A lysine on a loop of the ribonuclease VapC from Euryarchaeota marks the site studied here, with a positively charged arginine nearby and a stretch of helices alongside. The binder is an antibody Fv. No structure or outcome below was measured; each is the output of a model.

Target sequence: MYILDTSVLLSGFVPDNFEEYITVEEVLHEMKRKSYNVKMLKVYTPSRKSIEKIEKYIRTSGDSLSITDKKILALALDFDGTILTEDYDIQNVAKALGIKFRSIITEGIKEVYKWKKICKGCKREYPVDYKGRCEICGSDVIVVRDRA

Starting binder: VH: QVQLQQSDAELVKPGASVKISCKASGYYFTDNYIHWAKQKPEQGLEWIGYIDPDDGETKYNEKFKGKATLTADKSSSTAYMQLNSLTSEDSAVYFCKRQRPAHWGQGTTLTVSS VL: DIQMTQSPASLSVSVGETVTITCRASENVRFLLAWYQQKQGKSPQLLVYAAFLLQDGVPSRFSGSGSGTQYSLKINSLQSEDFGSYYCQHYSESSSTFGGGTRLEIK

Co-folded model of the target and the binder:
Amino acid sequence: MYILDTSVLLSGFVPDNFEEYITVEEVLHEMKRKSYNVKMLKVYTPSRKSIEKIEKYIRTSGDSLSITDKKILALALDFDGTILTEDYDIQNVAKALGIKFRSIITEGIKEVYKWKKICKGCKREYPVDYKGRCEICGSDVIVVRDRA
Amino acid sequence: QVQLQQSDAELVKPGASVKISCKASGYYFTDNYIHWAKQKPEQGLEWIGYIDPDDGETKYNEKFKGKATLTADKSSSTAYMQLNSLTSEDSAVYFCKRQRPAHWGQGTTLTVSS
Amino acid sequence: DIQMTQSPASLSVSVGETVTITCRASENVRFLLAWYQQKQGKSPQLLVYAAFLLQDGVPSRFSGSGSGTQYSLKINSLQSEDFGSYYCQHYSESSSTFGGGTRLEIK
């Protein structure tokens, strides 16, 4: 079970198996405000118990988290899931709580077989560390999970 | 309910190799790291390393590089630790552990004796 | 690598006493610290993670505290079932180090 935050969706990640990916309502609102269409993701509200754990930790540690970030971390506690995020503030708290996380940008170099880039237009594949638009059609190049 | 079932105790001769198994059940095996630890009688715990069962990535304590090799099999939900070139210093109880929520296997006793 | 110095190595106490076990890290570990209890012949059990967050199901007489390089586990009103060994652990994505342990004996 993967929990997606706004940062990983803005990086161009496109879920390839929607049953494995969940998020919170605030992430979808942030993506809609930025004109991204992120449909077919399951949305959950994290439990109060898990929110209180996150708040107890950051009150002492001094970490600063948005309401959305707290909910992403709390949802990961509820589902015992892996967070997909580029946000260092989420990653730092996840480390302390033992929550597994992945960074597409960093993990892309380490995990070529787990992540790949494709052109949205012509579907040409690129290495995960590729930067820029498609060389053939000029469309956006997005990160997808390599399941094969 | 979460369970980590380790393989049975091993009695081996110096110089041999052994492979200890850790079969996971009750959770999604690829969503969590598996750690390994060593405990000698009347001594403390030593961290050996971990494996990410999703992609096979490992991290090792420097003391165990070359001694231990960690692997995982997604299809059987089983993590393995191989110990090579065994000496009497390798005699210990070895644990596997899920990272979060923490859950420990029952331990595997390894005895290296001539 | 980070070294964890745990003290005392052993402690003999009576039921009802308050016990403090200390762990000092060789560098700032910023709350990335856990405490475990291990009874004779059993696997370790998590008591505290993130330096001060109590694991679900652990009695409230256990508490963790500290910051930076110095951390403590406190057991208020010791019970007979609390005897055994206690370990601190620094954890990170790249490494993990256990303290040397504290054997807690009941008088």
């Amino acid at each position: 079970m993967y929990i997606l935050d706004t940062s990983v969706l803005l990086s161009g990640f496109v879920p390839d198996n929607f049953e494995e990916y969940i998020t919170v309502e605030e992430v979808l609102h942030e993506m809609k405000r930025k004109s991204y269409n992120v449909k077919m993701l399951k949305v959950y509200t994290p439990s109060r118990k898990s929110i209180e754990k996150i708040e107890k930790y950051i009150r002492t540690s001094g970490d600063s988290l948005s309401i959305t970030d707290k909910k992403i971390l709390a949802l990961a506690l509820d589902f015992d899931g892996t967070i997909l995020t580029e946000d260092y503030d989420i990653q730092n708290v996840a480390k302390a709580l033992g929550i597994k996380f992945r960074s597409i940008i960093t993990e892309g170099i380490k995990e070529v077989y787990k992540w790949k880039k494709i052109c949205k237009g012509c579907k040409r594949e690129y290495p995960v560390d590729y930067k820029g638009r498609c060389e053939i059609c000029g469309s956006d190049v997005i990160v997808v999970r390599d399941r094969a | 309910q979460v369970q980590l079932q380790q393989s049975d105790a091993e009695l081996v001769k110096p110089g041999a190799s052994v492979k200890i198994s850790c079969k996971a059940s009750g959770y999604y095996f690829t969503d969590n790291y598996i750690h390994w630890a060593k405990q000698k009688p009347e001594q403390g715990l030593e961290w050996i390393g971990y494996i990410d069962p999703d992609d096979g990535e490992t991290k090792y304590n420097e003391k165990f590089k070359g001694k231990a090799t960690l692997t995982a099999d997604k299809s059987s939900s089983t993590a393995y630790m191989q110990l090579n070139s065994l000496t009497s210093e390798d005699s210990a109880v070895y644990f596997c552990k899920r990272q979060r929520p923490a859950h420990w296997g029952q331990g595997t006793t390894l005895t290296v004796s001539s | 690598d980070i070294q964890m110095t745990q003290s005392p190595a052993s402690l003999s106490v009576s039921v009802g006493e308050t016990v403090t076990i200390t762990c000092r890290a060789s560098e700032n570990v910023r709350f990335l610290l856990a405490w475990y209890q291990q009874k004779q012949g059993k696997s370790p059990q998590l008591l505290v993670y993130a330096a001060f967050l109590l694991q679900d199901g652990v009695p409230s007489r256990f508490s963790g505290s500290g910051s930076g390089t110095q951390y403590s586990l406190k057991i208020n009103s010791l019970q007979s079932e609390d005897f055994g060994s206690y370990y601190c652990q620094h954890y990170s994505e790249s490494s993990s180090t256990f303290g040397g342990g504290t054997r807690l004996e009941i008088k």

Numbering runs sequentially along each chain, not by an antibody scheme. Binder residues are marked heavy-chain or light-chain, and all others belong to the target. Each mutant is made from, and compared with, the current lead, which at first is the starting binder.

Q: Heavy-chain D54 in CDR-H2 hydrogen-bonds to the target's Y2 and forms salt bridges with K114 and R145, while light-chain S94 in CDR-L3 has no lasting contact. Would D54E/S94T tighten or loosen the predicted grip?

A: Neither, likely, so the lead stays. The glutamate keeps the bond to Y2 but pairs with the target's K100 and R102, and the threonine stays clear. With so many basic residues nearby, a longer acid may simply trade partners.

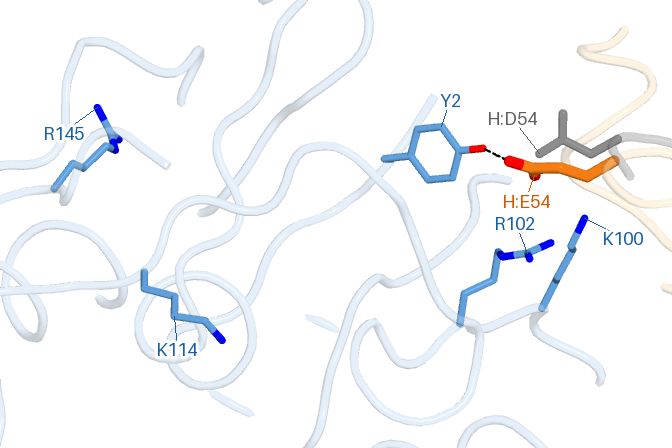
Heavy-chain D54E, with the old side chain gray, the new one orange, and the target's Y2, K100, R102, K114 and R145 blue. Dashes in these pictures mark polar contacts in a single prediction; some don't hold up in repeat predictions, and the text doesn't count them.

Q: Light-chain L53 in CDR-L2 rests against the target's K56, and light-chain Y91 in CDR-L3 lies on A96 and hydrogen-bonds to its backbone. Does the L53I/Y91R mutant hold the target more tightly?

A: Seemingly not; its predicted grip loosens sharply, and no reliable pose emerges. Arginine brings positive charge near a lysine-rich surface, and isoleucine changes the packing shape, so either could be responsible.

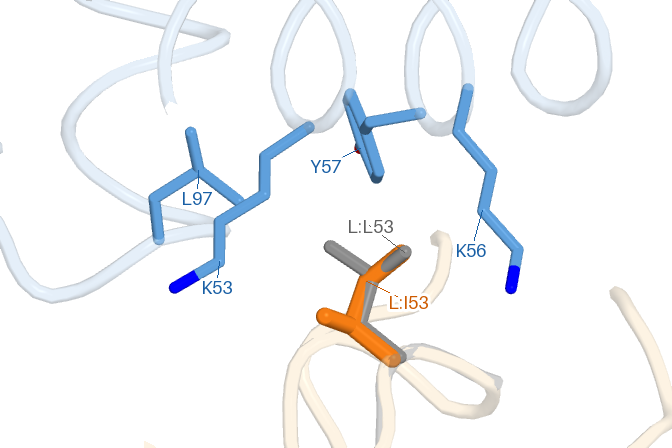
Light-chain L53I, overlaid on the lead's pose, with the target's K53, K56, Y57 and L97.

Q: Heavy-chain T30 in CDR-H1 hydrogen-bonds through its backbone to the target's K100, and light-chain D56 in CDR-L2 pairs with K49 and K53. What happens to binding when the binder carries T30L/D56S?

A: Predicted binding deteriorates greatly, and the model cannot place the binder with confidence. Leucine could still offer the backbone bond, whereas serine has no charge for the lysines, making the lost acid a plausible cause.

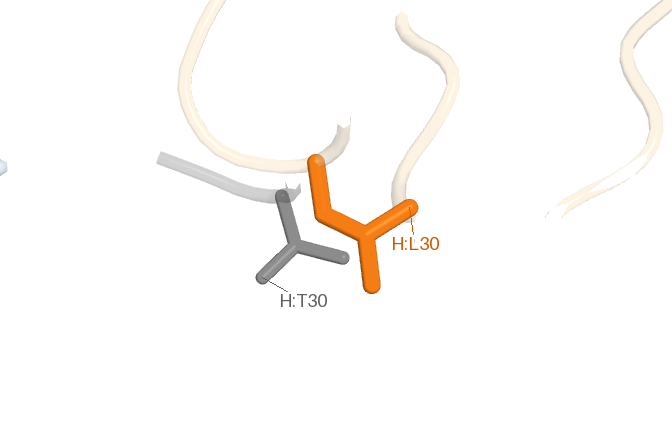
Heavy-chain T30L, with no target residue near enough to draw.

Q: Heavy-chain D52 in CDR-H2 forms salt bridges with the target's K100 and R102, and light-chain D56 does so with K49 and K53. What happens to binding in the D52E/D56Y mutant?

A: It is predicted to go far down, with no dependable pose. Glutamate keeps the charge but may overreach, while tyrosine removes the light-chain acid. Their effects cannot be separated.

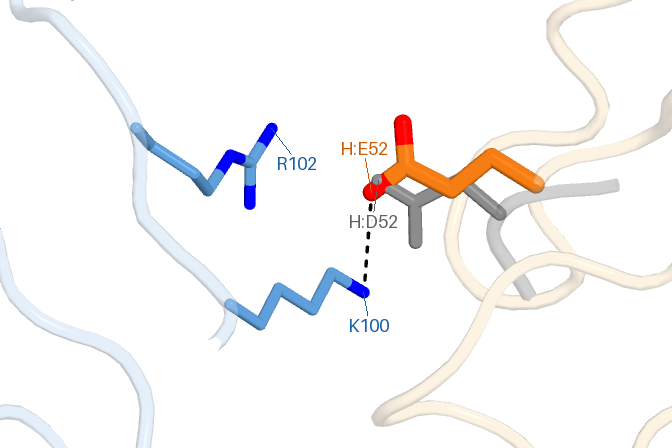
Heavy-chain D52E with the target's K100 and R102.

Q: Heavy-chain R100 in CDR-H3 lies along the target's L77, G98 and I99 and pairs with D80, while light-chain L53 touches K56. Is binding worse or better with R100M/L53N?

A: Much worse, by prediction, and the pose is uncertain. Methionine cannot form a salt bridge, and asparagine is a polar substitute for a nonpolar contact. Either change might unsettle the fit.

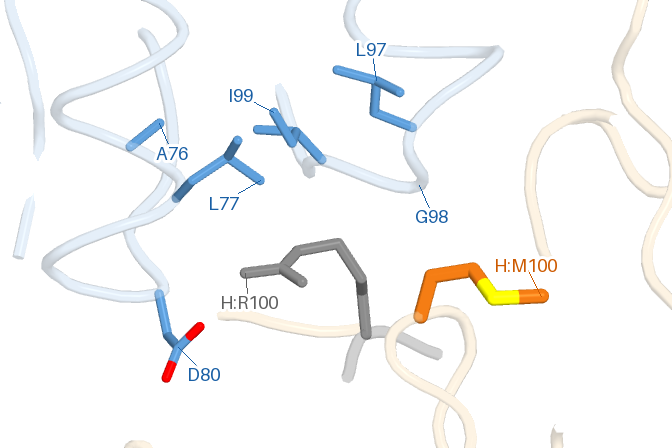
Heavy-chain R100M, overlaid on the lead's pose, with the target's L77, D80, G98 and I99.

Q: Heavy-chain Y33 in CDR-H1 leans on the target's K100. Heavy-chain D55 in CDR-H2 pairs with R102, touches K114 and sits near the like-charged E107. Would Y33L/D55E tighten or loosen the grip?

A: Loosen it considerably, the model says. Leucine still touches the target's K100, and glutamate still touches K114 but trades R102 for R145. Losing the ring or the R102 pairing may matter, though such modest contact changes hardly explain so large a drop.

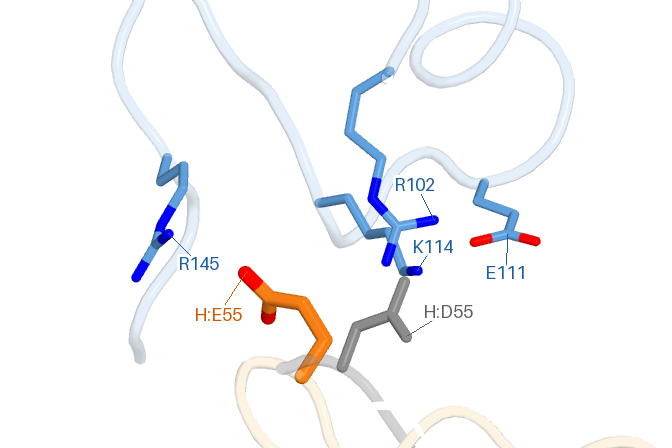
Heavy-chain D55E with the target's R102, E111, K114 and R145.

Q: Light-chain F31 in CDR-L1 covers the target's T60 and S61, and light-chain D56 pairs with K49 and K53. Does the F31L/D56S mutant hold on more tightly?

A: Seemingly not; its computed grip is far looser, without a trustworthy pose. Every mutant so far that replaces light-chain D56 fares badly, which suggests the acid matters, but losing the flat ring could also contribute.

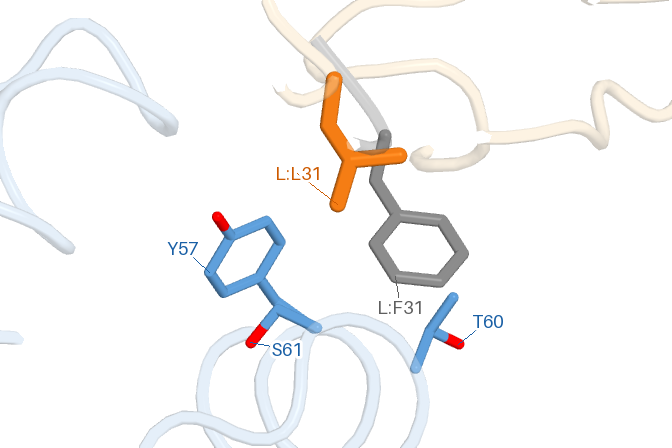
Light-chain F31L with the target's Y57, T60 and S61.

Q: Heavy-chain Y33 rests on the target's K100, and light-chain R30 in CDR-L1 only grazes Y57 and S61. What happens to binding when the binder carries Y33H/R30G?

A: Binding probably deteriorates, as modelled. Histidine just brushes the target's K100, and glycine makes no lasting contact. Light-chain F31 gains contact with the target's Y57, but heavy-chain Q99 loses its hydrogen bond to the G98 backbone. A smaller ring or a more flexible loop may shift the fit.

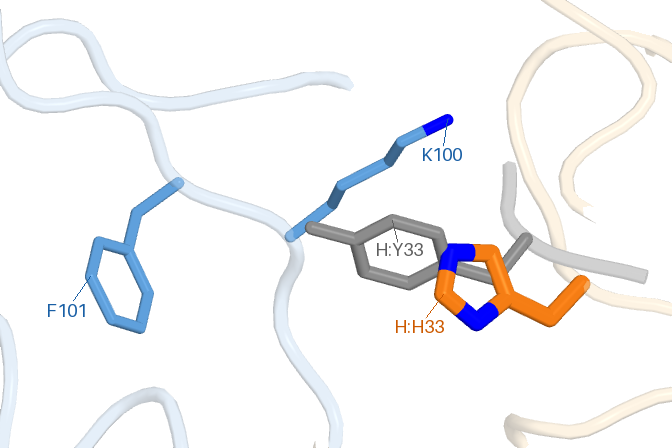
Heavy-chain Y33H with the target's K100 and F101.

Q: Heavy-chain D52 pairs with the target's K100 and R102, and light-chain F52 in CDR-L2 sits against K56, Y57 and T60. What happens to binding in the D52N/F52Y mutant?

A: It likely goes down steeply, and no convincing pose is predicted. Asparagine keeps aspartate's size without its charge, just as the earlier glutamate keeps the charge without the size. The site may need both, although tyrosine's added hydroxyl could also crowd the helix.

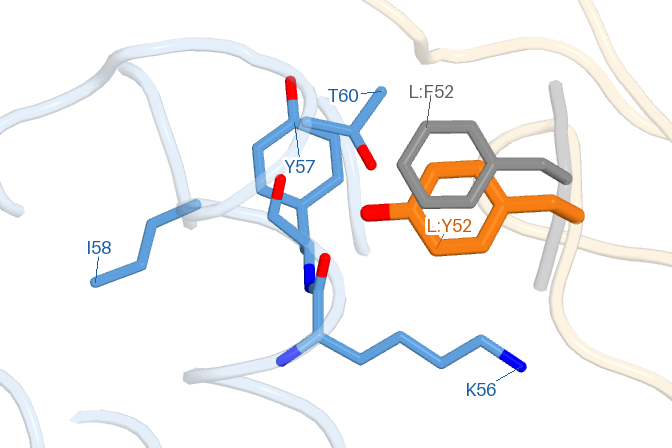
Light-chain F52Y, overlaid on the lead's pose, with the target's K56, Y57, I58 and T60.

Q: Heavy-chain Y33 touches the target's K100, and heavy-chain R100 meets L77, G98, I99 and D80. Is binding worse or better with Y33K/R100G?

A: Neither; predicted binding is about unchanged, and the lead stays. Neither new residue holds a steady contact. Heavy-chain Y28 now engages the target's M1 and Y2, and heavy-chain T30 moves its backbone bond from K100 to R102. Heavy-chain D31 loses its bond to M1, and heavy-chain D52 its pairing with K100. The rearrangement may compensate, so neither replaced residue appears indispensable.

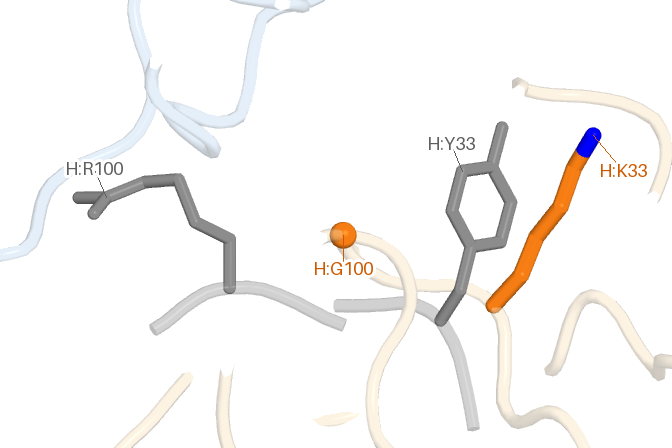
Heavy-chain Y33K/R100G, with the old binder overlaid on the new pose and no target residue near enough to draw.

Q: Heavy-chain D54 reaches the target's Y2, K114 and R145, and light-chain F31 covers T60 and S61. Would D54F/F31Y tighten or loosen the predicted grip?

A: Neither, likely, and the swaps are not kept. Phenylalanine lies against the target's R102, while tyrosine preserves the light-chain packing and adds a hydrogen bond to the T60 backbone. These gains may offset the lost polar contacts.

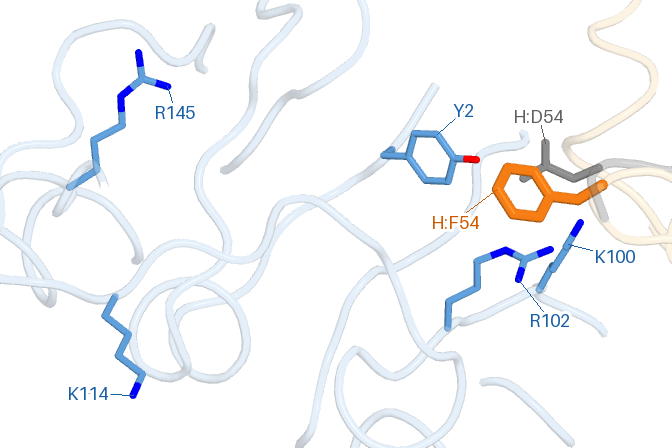
Heavy-chain D54F with the target's Y2, K100, R102, K114 and R145.

Q: Heavy-chain D54 bonds to the target's Y2, K114 and R145, and light-chain R30 skims Y57 and S61. Does the D54N/R30I mutant hold on more tightly?

A: Seemingly not; its modelled grip loosens. Asparagine only grazes the target's Y2, K100 and R102, and isoleucine only grazes Y57. Asparagine may fall short by offering neither glutamate's charge nor phenylalanine's surface. Yet both mutants lacking light-chain R30 decline, so that loss is also suspect.

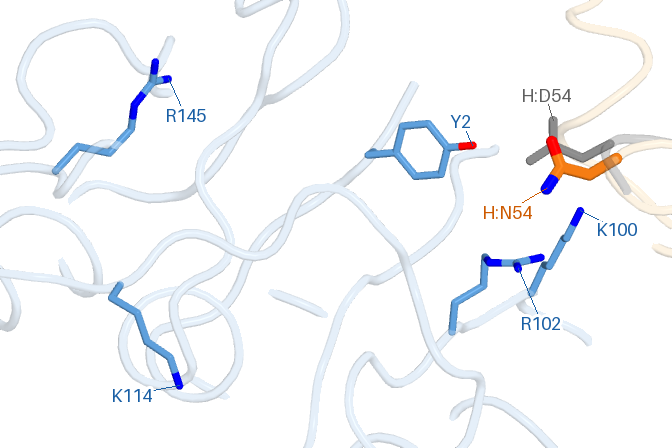
Heavy-chain D54N with the target's Y2, K100, R102, K114 and R145.

Q: Light-chain F31 lies on the target's T60 and S61, and light-chain E93 in CDR-L3 rests against K95. What happens to binding when the binder carries F31T/E93L?

A: Predicted binding deteriorates severely, leaving the pose unresolved. At light-chain position 31, leucine and threonine accompany large drops while tyrosine does not, hinting that a ring suits this helix face. A share for E93L cannot be excluded.

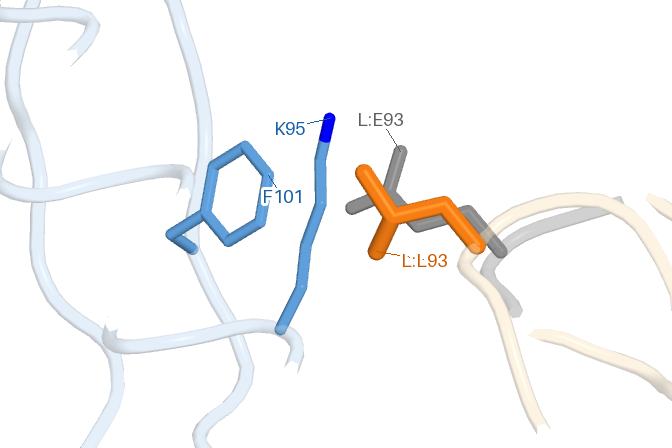
Light-chain E93L, overlaid on the lead's pose, with the target's K95 and F101.

Q: Heavy-chain N32 in CDR-H1 just brushes the target's K100, and light-chain S94 has no lasting contact. What happens to binding in the N32Q/S94T mutant?

A: It likely goes up, by prediction, and this mutant becomes the current lead with both swaps carried forward. Glutamine hydrogen-bonds to the backbone of the target's D80, while threonine again stays clear. The amide's extra reach is a plausible reason, though neither swap is tested alone.

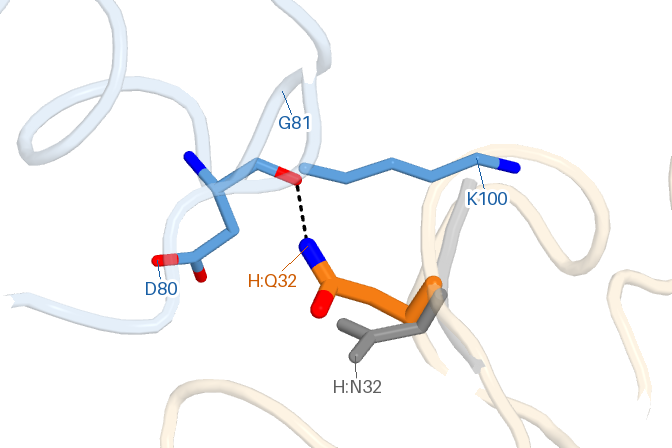
Heavy-chain N32Q with the target's D80, G81 and K100.

Q: In the current lead, heavy-chain D31 in CDR-H1 touches the target's M1, hydrogen-bonds to its backbone, and uses its own backbone to bond to T82. Light-chain E93 rests on K95 and forms a salt bridge with it. Is binding worse or better with D31N/E93P?

A: Better, as predicted by the model, so this mutant becomes the lead. Asparagine settles against the target's D80, bonding to its backbone and side chain, and proline nestles against K95 and F101. Heavy-chain Q32 switches to the D80 side chain, and light-chain L32 gains contact with K95. Meanwhile heavy-chain D54 loses the target's R145, heavy-chain D55 leaves the like-charged E111, and heavy-chain E57 approaches the like-charged E107.

A neutral amide can probably approach D80 where an acid would be repelled. Proline may also stiffen its loop as leucine cannot, but the credit cannot be divided between the swaps.

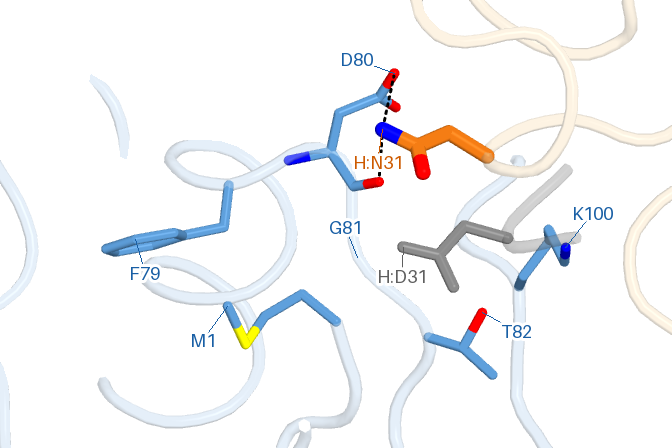
Heavy-chain D31N with the target's M1, F79, D80, G81, T82 and K100.

The best design overall carries heavy-chain D31N/N32Q and light-chain E93P/S94T. It is predicted to bind far better than the starting binder, with a confidently modelled interface.

Final binder: VH: QVQLQQSDAELVKPGASVKISCKASGYYFTNQYIHWAKQKPEQGLEWIGYIDPDDGETKYNEKFKGKATLTADKSSSTAYMQLNSLTSEDSAVYFCKRQRPAHWGQGTTLTVSS VL: DIQMTQSPASLSVSVGETVTITCRASENVRFLLAWYQQKQGKSPQLLVYAAFLLQDGVPSRFSGSGSGTQYSLKINSLQSEDFGSYYCQHYSPTSSTFGGGTRLEIK

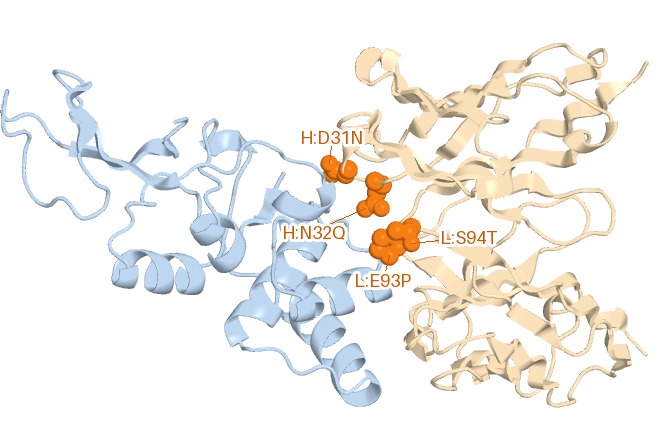
The final complex, with the target pale blue, the binder pale orange and the side chains that differ from the start as orange spheres.

Around the target's D80, the predictions favor neutral amides at heavy-chain 31 and 32, alongside heavy-chain R100. For the target's K100 and R102, they favor aspartates at heavy-chain 52 and 55, with heavy-chain Y33 against the lysine. Heavy-chain 54 is more forgiving, accepting glutamate or phenylalanine.

Along the target's K56 to S61 helix, they favor an aromatic ring at light-chain 31 and keeping light-chain F52 and L53. Light-chain R30 ends up paired with the target's D63. Around the target's K95, A96 and F101, the favored residues are light-chain L32, Y91 and P93. Heavy-chain Q99 and light-chain Y91 supply hydrogen bonds to the target's backbone.

The predictions argue against lengthening or neutralizing heavy-chain D52, removing the ring at light-chain 31, and replacing light-chain R30, L53 or D56, although D56 is not among the final contacts. Because every swap is tested with a partner, each of these preferences remains an inference.